# Mutating a nanobody against NADH-quinone oxidoreductase subunit C

The target was NADH-quinone oxidoreductase subunit C from Bacillaceae, possibly a single domain of it: MQFEYLTELHGTDFQTHMEVFLYLQSISRKRSLILKTKTDRDQPIVASVTSIWEGAMWPECEAYDLLGIRFEGHPNLHRIFLGEDWKGYPLRKDYKDENPLK

The starting binder was a nanobody (VHH): QVQLQESGGGLVQPGGSLRLSCAASGRIDDIVYASWFRQAPGKEREFVAVAILKTGRPFYADSVQGRFTVSRDDAKNTVYLQMNSLKPEDTAVYYCAIRFELSEYHERMYWGQGTQVTVSS

In silico complex, binder last:
């Protein structure tokens, strides 16, 4: 693989679907690449890339936590920001906060 | 492009306090969340605190709950981490990381270069 480094991974809710963006860098060739993959918004599932780039460990958890995107093959997918009892995924376009501020 | 500038680190005695700042400059869209991470020597980077716009309240790692407070000054595009009751275990390089609203730039997470916090006698 010519792209040795994953510099960022994040998800986006486009309302009609979701996408996961991968920002890749090849230092040896001084090139950058953005890959994206689409997934269904209601049951968003994509393959984990942690087996290729260990740097995906945290960003995949971030996308899971805030968007609800599941990453098949991730060794420890969990909510890194929100408590497990938090209702909803705050980065979704239709998010309504049913956990009112106290 | 967005640049993040951390400041406020330093040497402090156990039980002391520090206030870290993370000032954002450049082209600023709405902040989706602002967070702090830390990395001690020989350890993996770990989550410390996050302020997420749509939840209306911050979240903290268990190890800092009740001692640290994250806040924002939107007029200055600055995020703060107030660290009280500091312990030697809090010694680390602290990084801010901010995610902006997604747009044509594929709104990325931006990271600061880090500020050293050392808690020692």
């Amino acid at each position: 693989m010519q792209f040795e480094y994953l510099t960022e991974l994040h998800g986006t809710d486009f309302q009609t679907h979701m996408e996961v963006f991968l920002y890749l860098q090849s230092i040896s060739r001084k090139r950058s690449l953005i890959l994206k993959t689409k997934t269904d918004r209601d049951q968003p599932i994509v393959a984990s890339v942690t087996s290729i780039w260990e740097g995906a460990m945290w960003p995949e958890c971030e996308a899971y936590d805030l968007l609800g995107i599941r990453f098949e093959g991730h060794p420890n997918l969990h909510r890194i920001f929100l408590g497990e009892d938090w209702k909803g995924y705050p980065l979704r376009k239709d998010y309504k906060d049913e956990n009112p501020l106290k | 492009q967005v640049q993040l500038q951390e400041s406020g680190g330093g040497l402090v005695q156990p039980g002391g306090s520090l206030r870290l700042s993370c000032a954002a400059s450049g082209r600023i869209d709405d902040i989706v969340y602002a967070s702090w991470f830390r990395q001690a020597p020989g350890k993996e980077r770990e989550f410390v605190a996050v302020a997420i716009l749509k939840t209306g309240r911050p979240f903290y790692a268990d190890s800092v709950q009740g001692r640290f407070t994250v806040s924002r000054d939107d007029a200055k595009n600055t995020v703060y981490l107030q660290m009280n009751s500091l312990k030697p275990e809090d010694t680390a390089v602290y990084y801010c990381a901010i995610r902006f609203e997604l747009s044509e730039y594929h709104e990325r997470m931006y990271w600061g270069q880090g500020t050293q916090v050392t808690v020692s006698s």

Residues were numbered sequentially along each chain, without an antibody scheme. The site combined a strand bearing target E8 and H10, helical residues W58, E62 and L66, and largely hydrophobic loops containing F81, L82, W86 and P90. The binder's CDR3 lay against the strand, CDR1 and the framework met the helical residues and F81, and CDR2 covered the loops from L82 to Y95.

All structures and binding outcomes here were computed, and none was measured. Each mutant was built on the baseline, the best design so far, and replaced it only if predicted to be better.

## R99I

On this prediction, R99I would make binding far weaker. The CDR3 arginine had formed salt bridges with target E8 and E62 and rested against H10. Isoleucine, short and uncharged, could not pair with either acid, which probably explained the loss, although the mutant could not be placed reliably on the target.

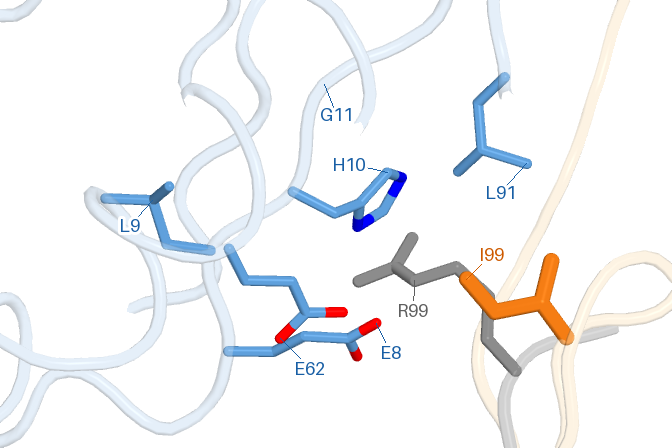
Binder R99I near target E8, H10 and E62, with the old side chain gray, the new one orange and target residues blue. Only one of the repeated predictions is pictured each time, with dashes for its possible hydrogen bonds; the description keeps to bonds found in a majority of the models.

## T55I and R108S

T55I with R108S was predicted to stabilize the complex, and this mutant became the baseline. In CDR2, isoleucine kept threonine's contacts with target W86 and P90, offering those rings a more hydrophobic partner. In CDR3, serine gave up arginine's salt bridge to target E8 and its contact with Y23, but hydrogen-bonded to E8 through both backbone and side chain. Neither mutation could be credited separately.

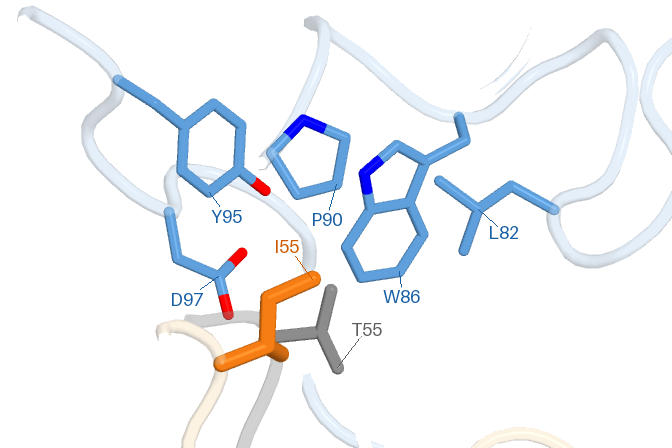
Binder T55I beside target W86, P90 and Y95.

## I55W and R99L

With I55W and R99L, computed binding came out far weaker than for the baseline. No trustworthy pose emerged, leaving it unknown whether tryptophan could fit where isoleucine had met target W86 and P90. Leucine could not replace arginine's salt bridges to target E8 and E62, and the R99I result suggested that this alone might have sufficed.

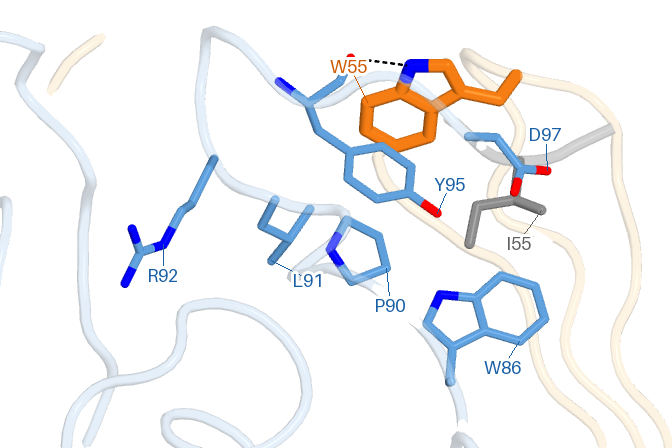
Binder I55W near target W86, P90 and Y95.

## E107N

E107N was predicted to make little difference to binding. The CDR3 glutamate had lain against target Y23, whereas the shorter, neutral asparagine only grazed T7, E8 and Y23. Binder R99 also lost its salt bridge to target E8, so neither that link nor the charge at position 107 appeared indispensable by itself.

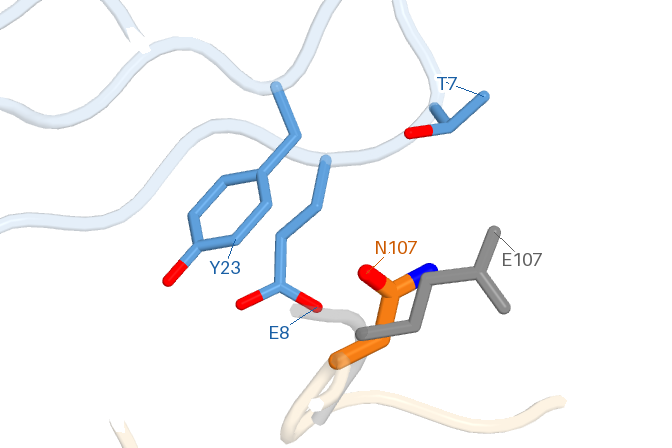
Binder E107N near target T7, E8 and Y23.

## Y33S and R57H

Together, Y33S and R57H greatly destabilized the modelled complex. The CDR1 tyrosine had hydrogen-bonded to target E62 and packed against E62, L66 and F81; serine made no lasting contact. In CDR2, histidine merely brushed target L101, where arginine had reached W86 and the backbone of N99. Binder S108 gained contacts with target H10, but binder R99 lost its bridge to E8. Either shortened side chain could have been responsible.

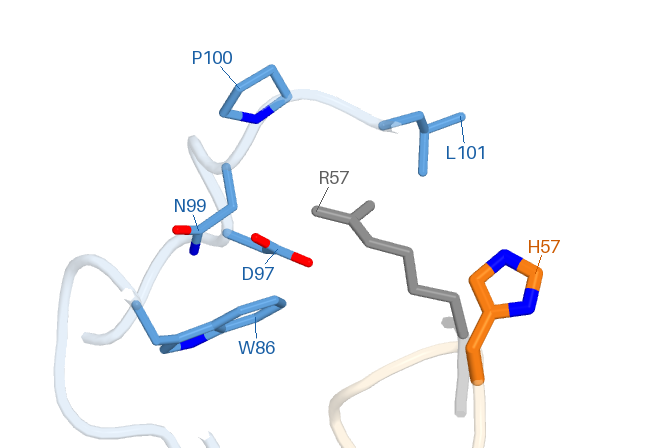
Binder R57H near target W86, N99 and L101.

## I55Y and F59W

With I55Y and F59W, predicted binding came out about equal to the baseline. Tyrosine exchanged target W86 for Y95 while keeping P90, and tryptophan added P90 to phenylalanine's contacts with L82 and W86. Binder D62 also formed a salt bridge with target K102. These loops seemed to accommodate larger aromatics in CDR2 without rewarding them.

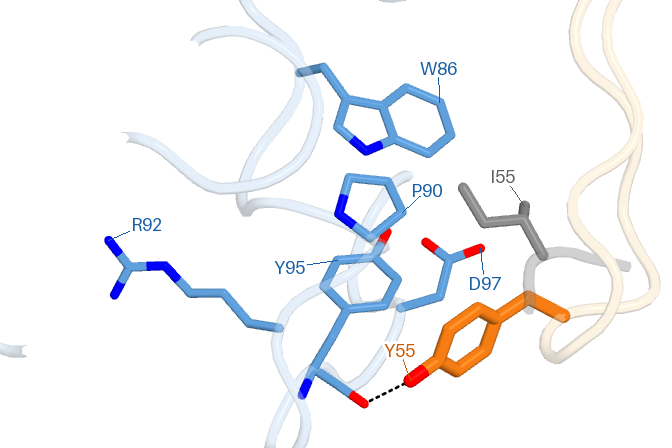
Binder I55Y beside target W86, P90 and Y95.

## H106Y and E107Q

On this prediction, H106Y with E107Q would leave binding much the same. Tyrosine settled against target Y23, which histidine had only skimmed. Glutamine lay against target H10 instead of Y23 and made a backbone hydrogen bond to it, while binder S108 lost its backbone bond to E8. CDR3 appeared to have traded one attachment for another.

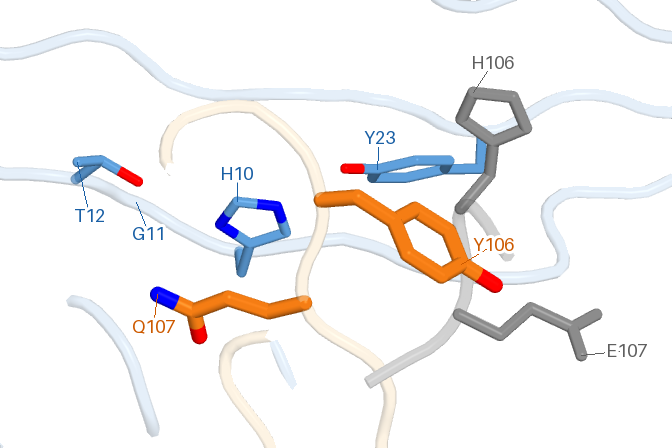
Binder E107Q and H106Y near target H10 and Y23, with the old binder laid onto the new pose.

## Y33K and F59L

Y33K with F59L was predicted to destabilize the complex. Lysine formed a salt bridge with target E62 and touched L66 but missed F81, while leucine kept W86 and lost L82. Binder R99 surrendered its bridges to target E8 and E62, perhaps because the lysine competed for the same acidic patch. New contacts from binder K54 to target K93 and Y95, and from binder R99 to the G11 backbone, evidently did not compensate.

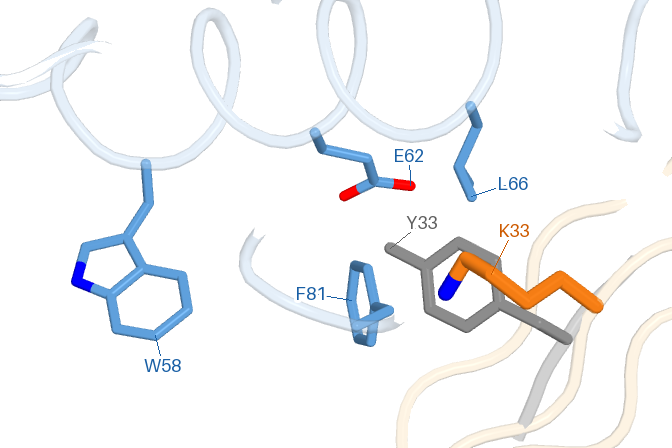
Binder Y33K among target W58, E62, L66 and F81.

## E107L

With E107L, computed binding came out stronger, and the mutation entered the baseline. Where glutamate had touched target Y23, leucine packed against H10 and made a backbone hydrogen bond to it. Binder R99 gained a bond to the target L9 backbone, while binder S108 lost its bonds to E8. Asparagine had also removed the charge, and glutamine, alongside H106Y, had reached H10, both without benefit. The gain therefore plausibly came from leucine's nonpolar surface against the histidine ring.

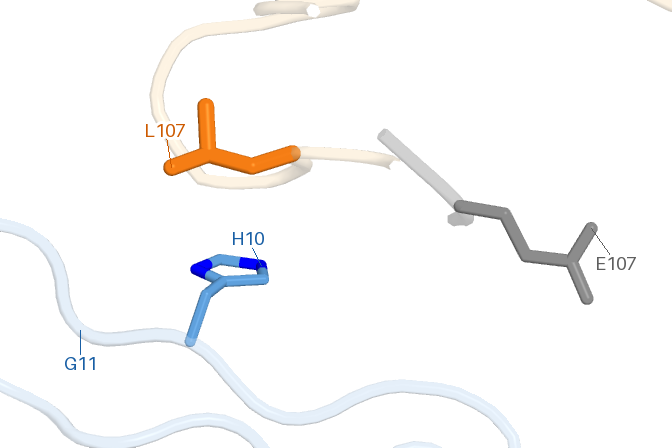
Binder E107L beside target H10 and G11, with the old binder laid onto the new pose.

## I52L and H106I

I52L with H106I was expected to weaken binding. In CDR2, leucine made firmer contact with target L66 and P90 than isoleucine had. At position 106, however, histidine's packing against target Y23 gave way to glancing contacts with H10 and Y23. Since binder E104 also gained a backbone bond to target T12 and a salt bridge to K93, the contacts did not readily explain the decline.

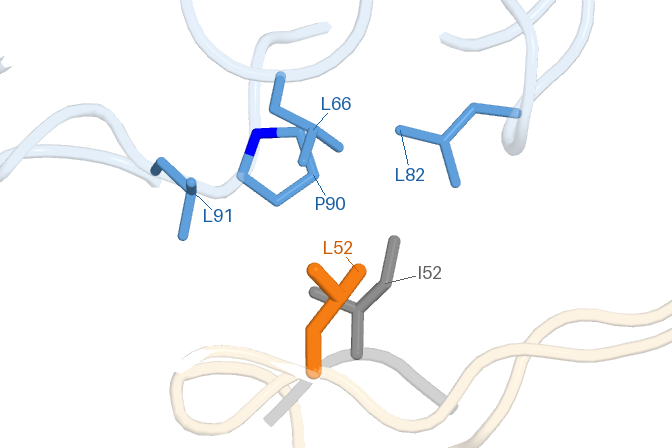
Binder I52L near target L66, L82 and P90.

## Y105G

Y105G left the stability of the modelled complex essentially unchanged. The CDR3 tyrosine had packed against target F14 and F21, with a backbone hydrogen bond to Y23, whereas glycine only grazed that surface. That a whole ring could be removed suggested that this aromatic patch contributed little.

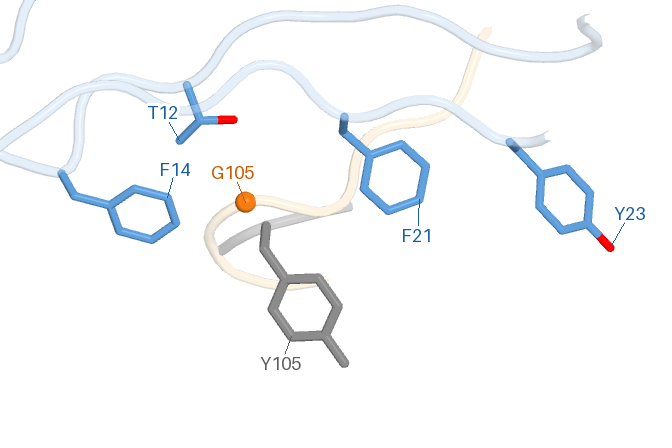
Binder Y105G near target F14, F21 and Y23.

## Y33G and V50K

With Y33G and V50K, predicted binding came out far weaker than for the baseline. Glycine lost all of tyrosine's contacts with target E62, L66 and F81. The lysine in CDR2 reached those same residues, forming a salt bridge with E62, where valine had touched only F81. The pose shifted, however, pulling binder V32 off target L91 and binder S35 and F37 off F81. A flexible, charged chain was apparently a poor substitute for the ring in this hydrophobic region.

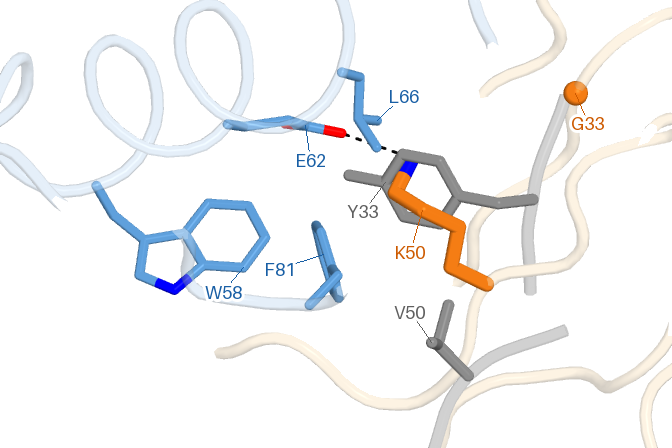
Binder Y33G and V50K among target W58, E62, L66 and F81.

## S35Q and H106N

On this prediction, S35Q with H106N would make binding much weaker. Glutamine in CDR1 still touched target F81, while asparagine kept only marginal contact with Y23 and H10. Binder F37 lost target F81, binder M109 lost W58, and binder R99 lost its bond to the L9 backbone. The larger glutamine may have crowded the hydrophobic centre, although its effect was not isolated.

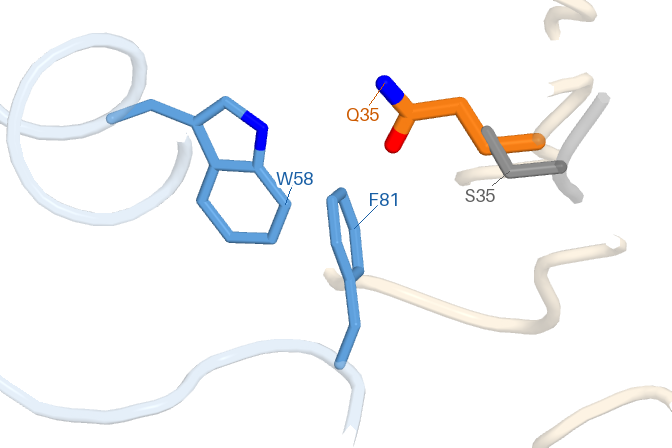
Binder S35Q beside target W58 and F81.

## S103G

S103G was predicted to leave the complex about as stable as before. Neither serine nor glycine at this CDR3 position held a lasting contact with the target. Nearby, binder Y105 gained a backbone bond to target T12, and binder H106 exchanged packing against Y23 for a hydrogen bond to it and contact with F21, apparently to no net advantage.

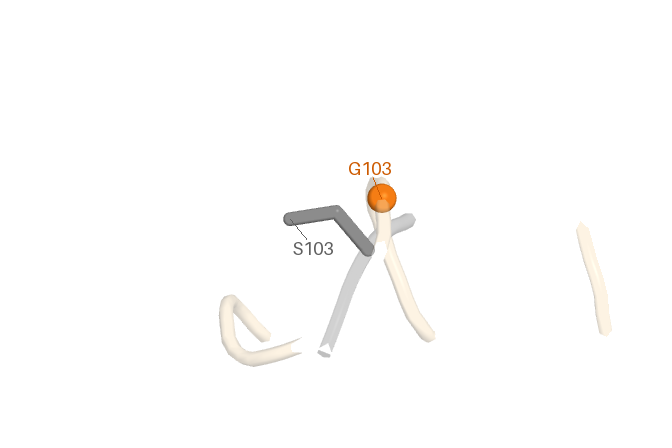
Binder S103G, with no target residue close enough to be drawn.

## P58T and H106Y

With P58T and H106Y, computed binding came out stronger, and both mutations were carried into the baseline. Position 58 in CDR2 had no stable target contact before or after, and tyrosine only brushed target H10, where histidine had packed against Y23. The gains lay elsewhere, between binder F47 and target I80 and between binder R57 and target N99. Removing the proline may have let its neighbours settle, but the direct contacts did not explain the result, and neither mutation was tested alone.

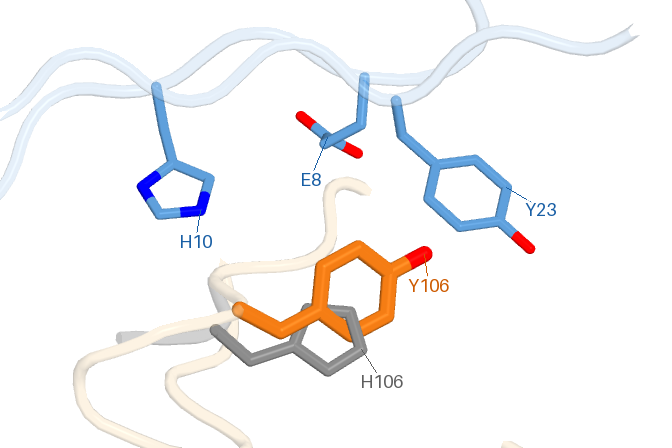
Binder H106Y near target E8, H10 and Y23.

## D30N and F100Q

D30N with F100Q was expected to have no real effect on binding. Neither position, in CDR1 and CDR3 respectively, engaged the target consistently before or after, which probably explained the tolerance. Binder I52 gained contact with target L82, and binder F59 with F81, without evident benefit.

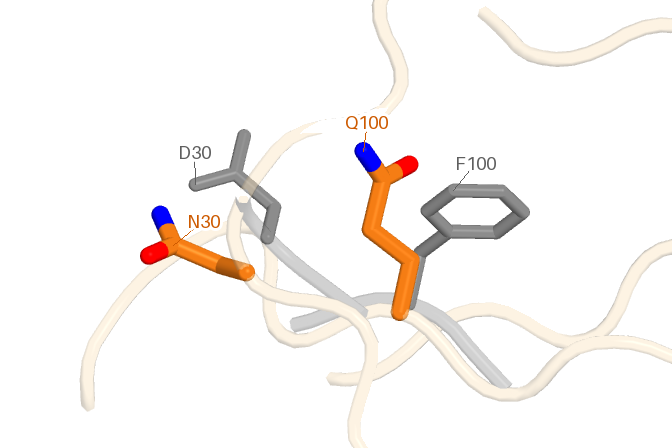
Binder D30N and F100Q, with no target residue close enough to be drawn.

## V32L and L107V

V32L with L107V destabilized the modelled complex. Leucine in CDR1 still met target L91, and valine retained both the packing and the backbone bond to target H10. Binder F47 lost target I80, while binder Y105 gained a backbone bond to Y23. The smaller valine may have covered H10 less well, or the larger leucine may have fitted poorly; the contacts did not distinguish these possibilities.

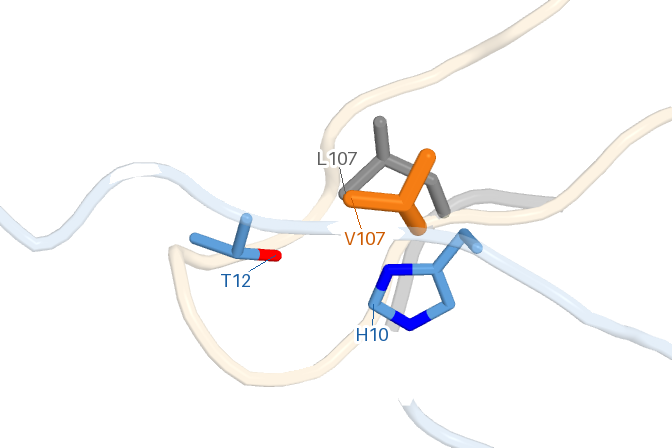
Binder L107V beside target H10 and T12.

## R99N and Y106M

With R99N and Y106M, predicted binding came out far below the baseline. Asparagine scarcely reached target E62 and replaced neither of arginine's salt bridges, while methionine exchanged a faint contact with H10 for one with Y23. Binder L107 lost its backbone bond to target H10, binder M109 lost W58, and binder F47 lost I80. As with the earlier replacements at position 99, removal of the long, positive side chain was the likeliest cause.

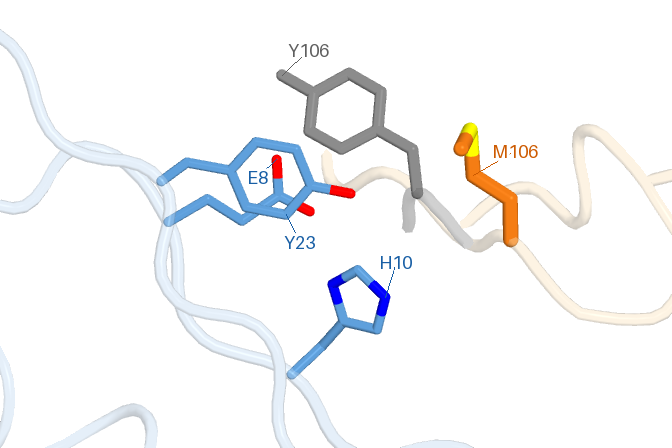
Binder Y106M near target E8, H10 and Y23.

## The final design

The best design carried T55I, P58T, H106Y, E107L and R108S. It was predicted to bind far better than the starting nanobody, and its interface was modelled with confidence.

Its sequence was: QVQLQESGGGLVQPGGSLRLSCAASGRIDDIVYASWFRQAPGKEREFVAVAILKIGRTFYADSVQGRFTVSRDDAKNTVYLQMNSLKPEDTAVYYCAIRFELSEYYLSMYWGQGTQVTVSS

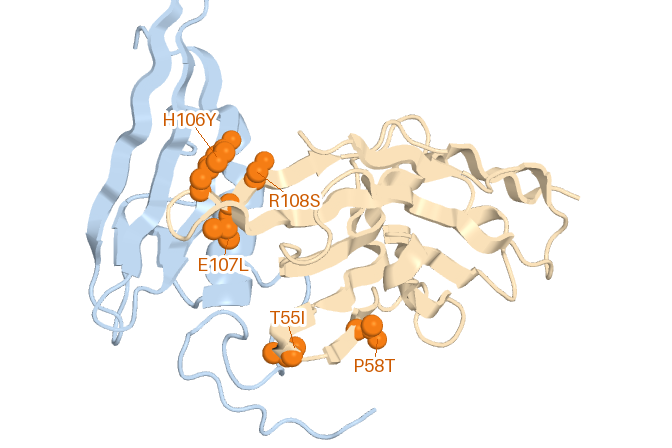
The whole final complex, with the target pale blue, the binder pale orange and side chains that differ from the start as orange spheres.

## What the predictions favored

The predictions most clearly favored arginine at binder position 99, paired with target E8 and E62. They also favored tyrosine at position 33, which could hydrogen-bond to target E62 while covering L66 and F81, although it was only ever replaced alongside another mutation. Around target W58, I80 and F81, the preferred arrangement was a hydrophobic surface of binder F37, F47, V50 and M109, with a small serine at position 35.

Along the target strand, the predictions favored leucine at binder position 107 against H10, supported by backbone hydrogen bonds from binder L107 and M109. On the target loops, the best design used hydrophobic I55 and F59 against L82, W86, P90 and Y95, with long, basic K54 and R57 reaching backbone groups and R57 pairing with target D97. Binder positions 30, 100, 103 and 105 were tolerant of the changes tried.

The changes to avoid, on these predictions, were removing the arginine at binder position 99 or the ring at 33 and, less certainly, placing lysine or a larger polar side chain near target F81. Additional contacts often brought no predicted gain, particularly when that central arrangement was disturbed.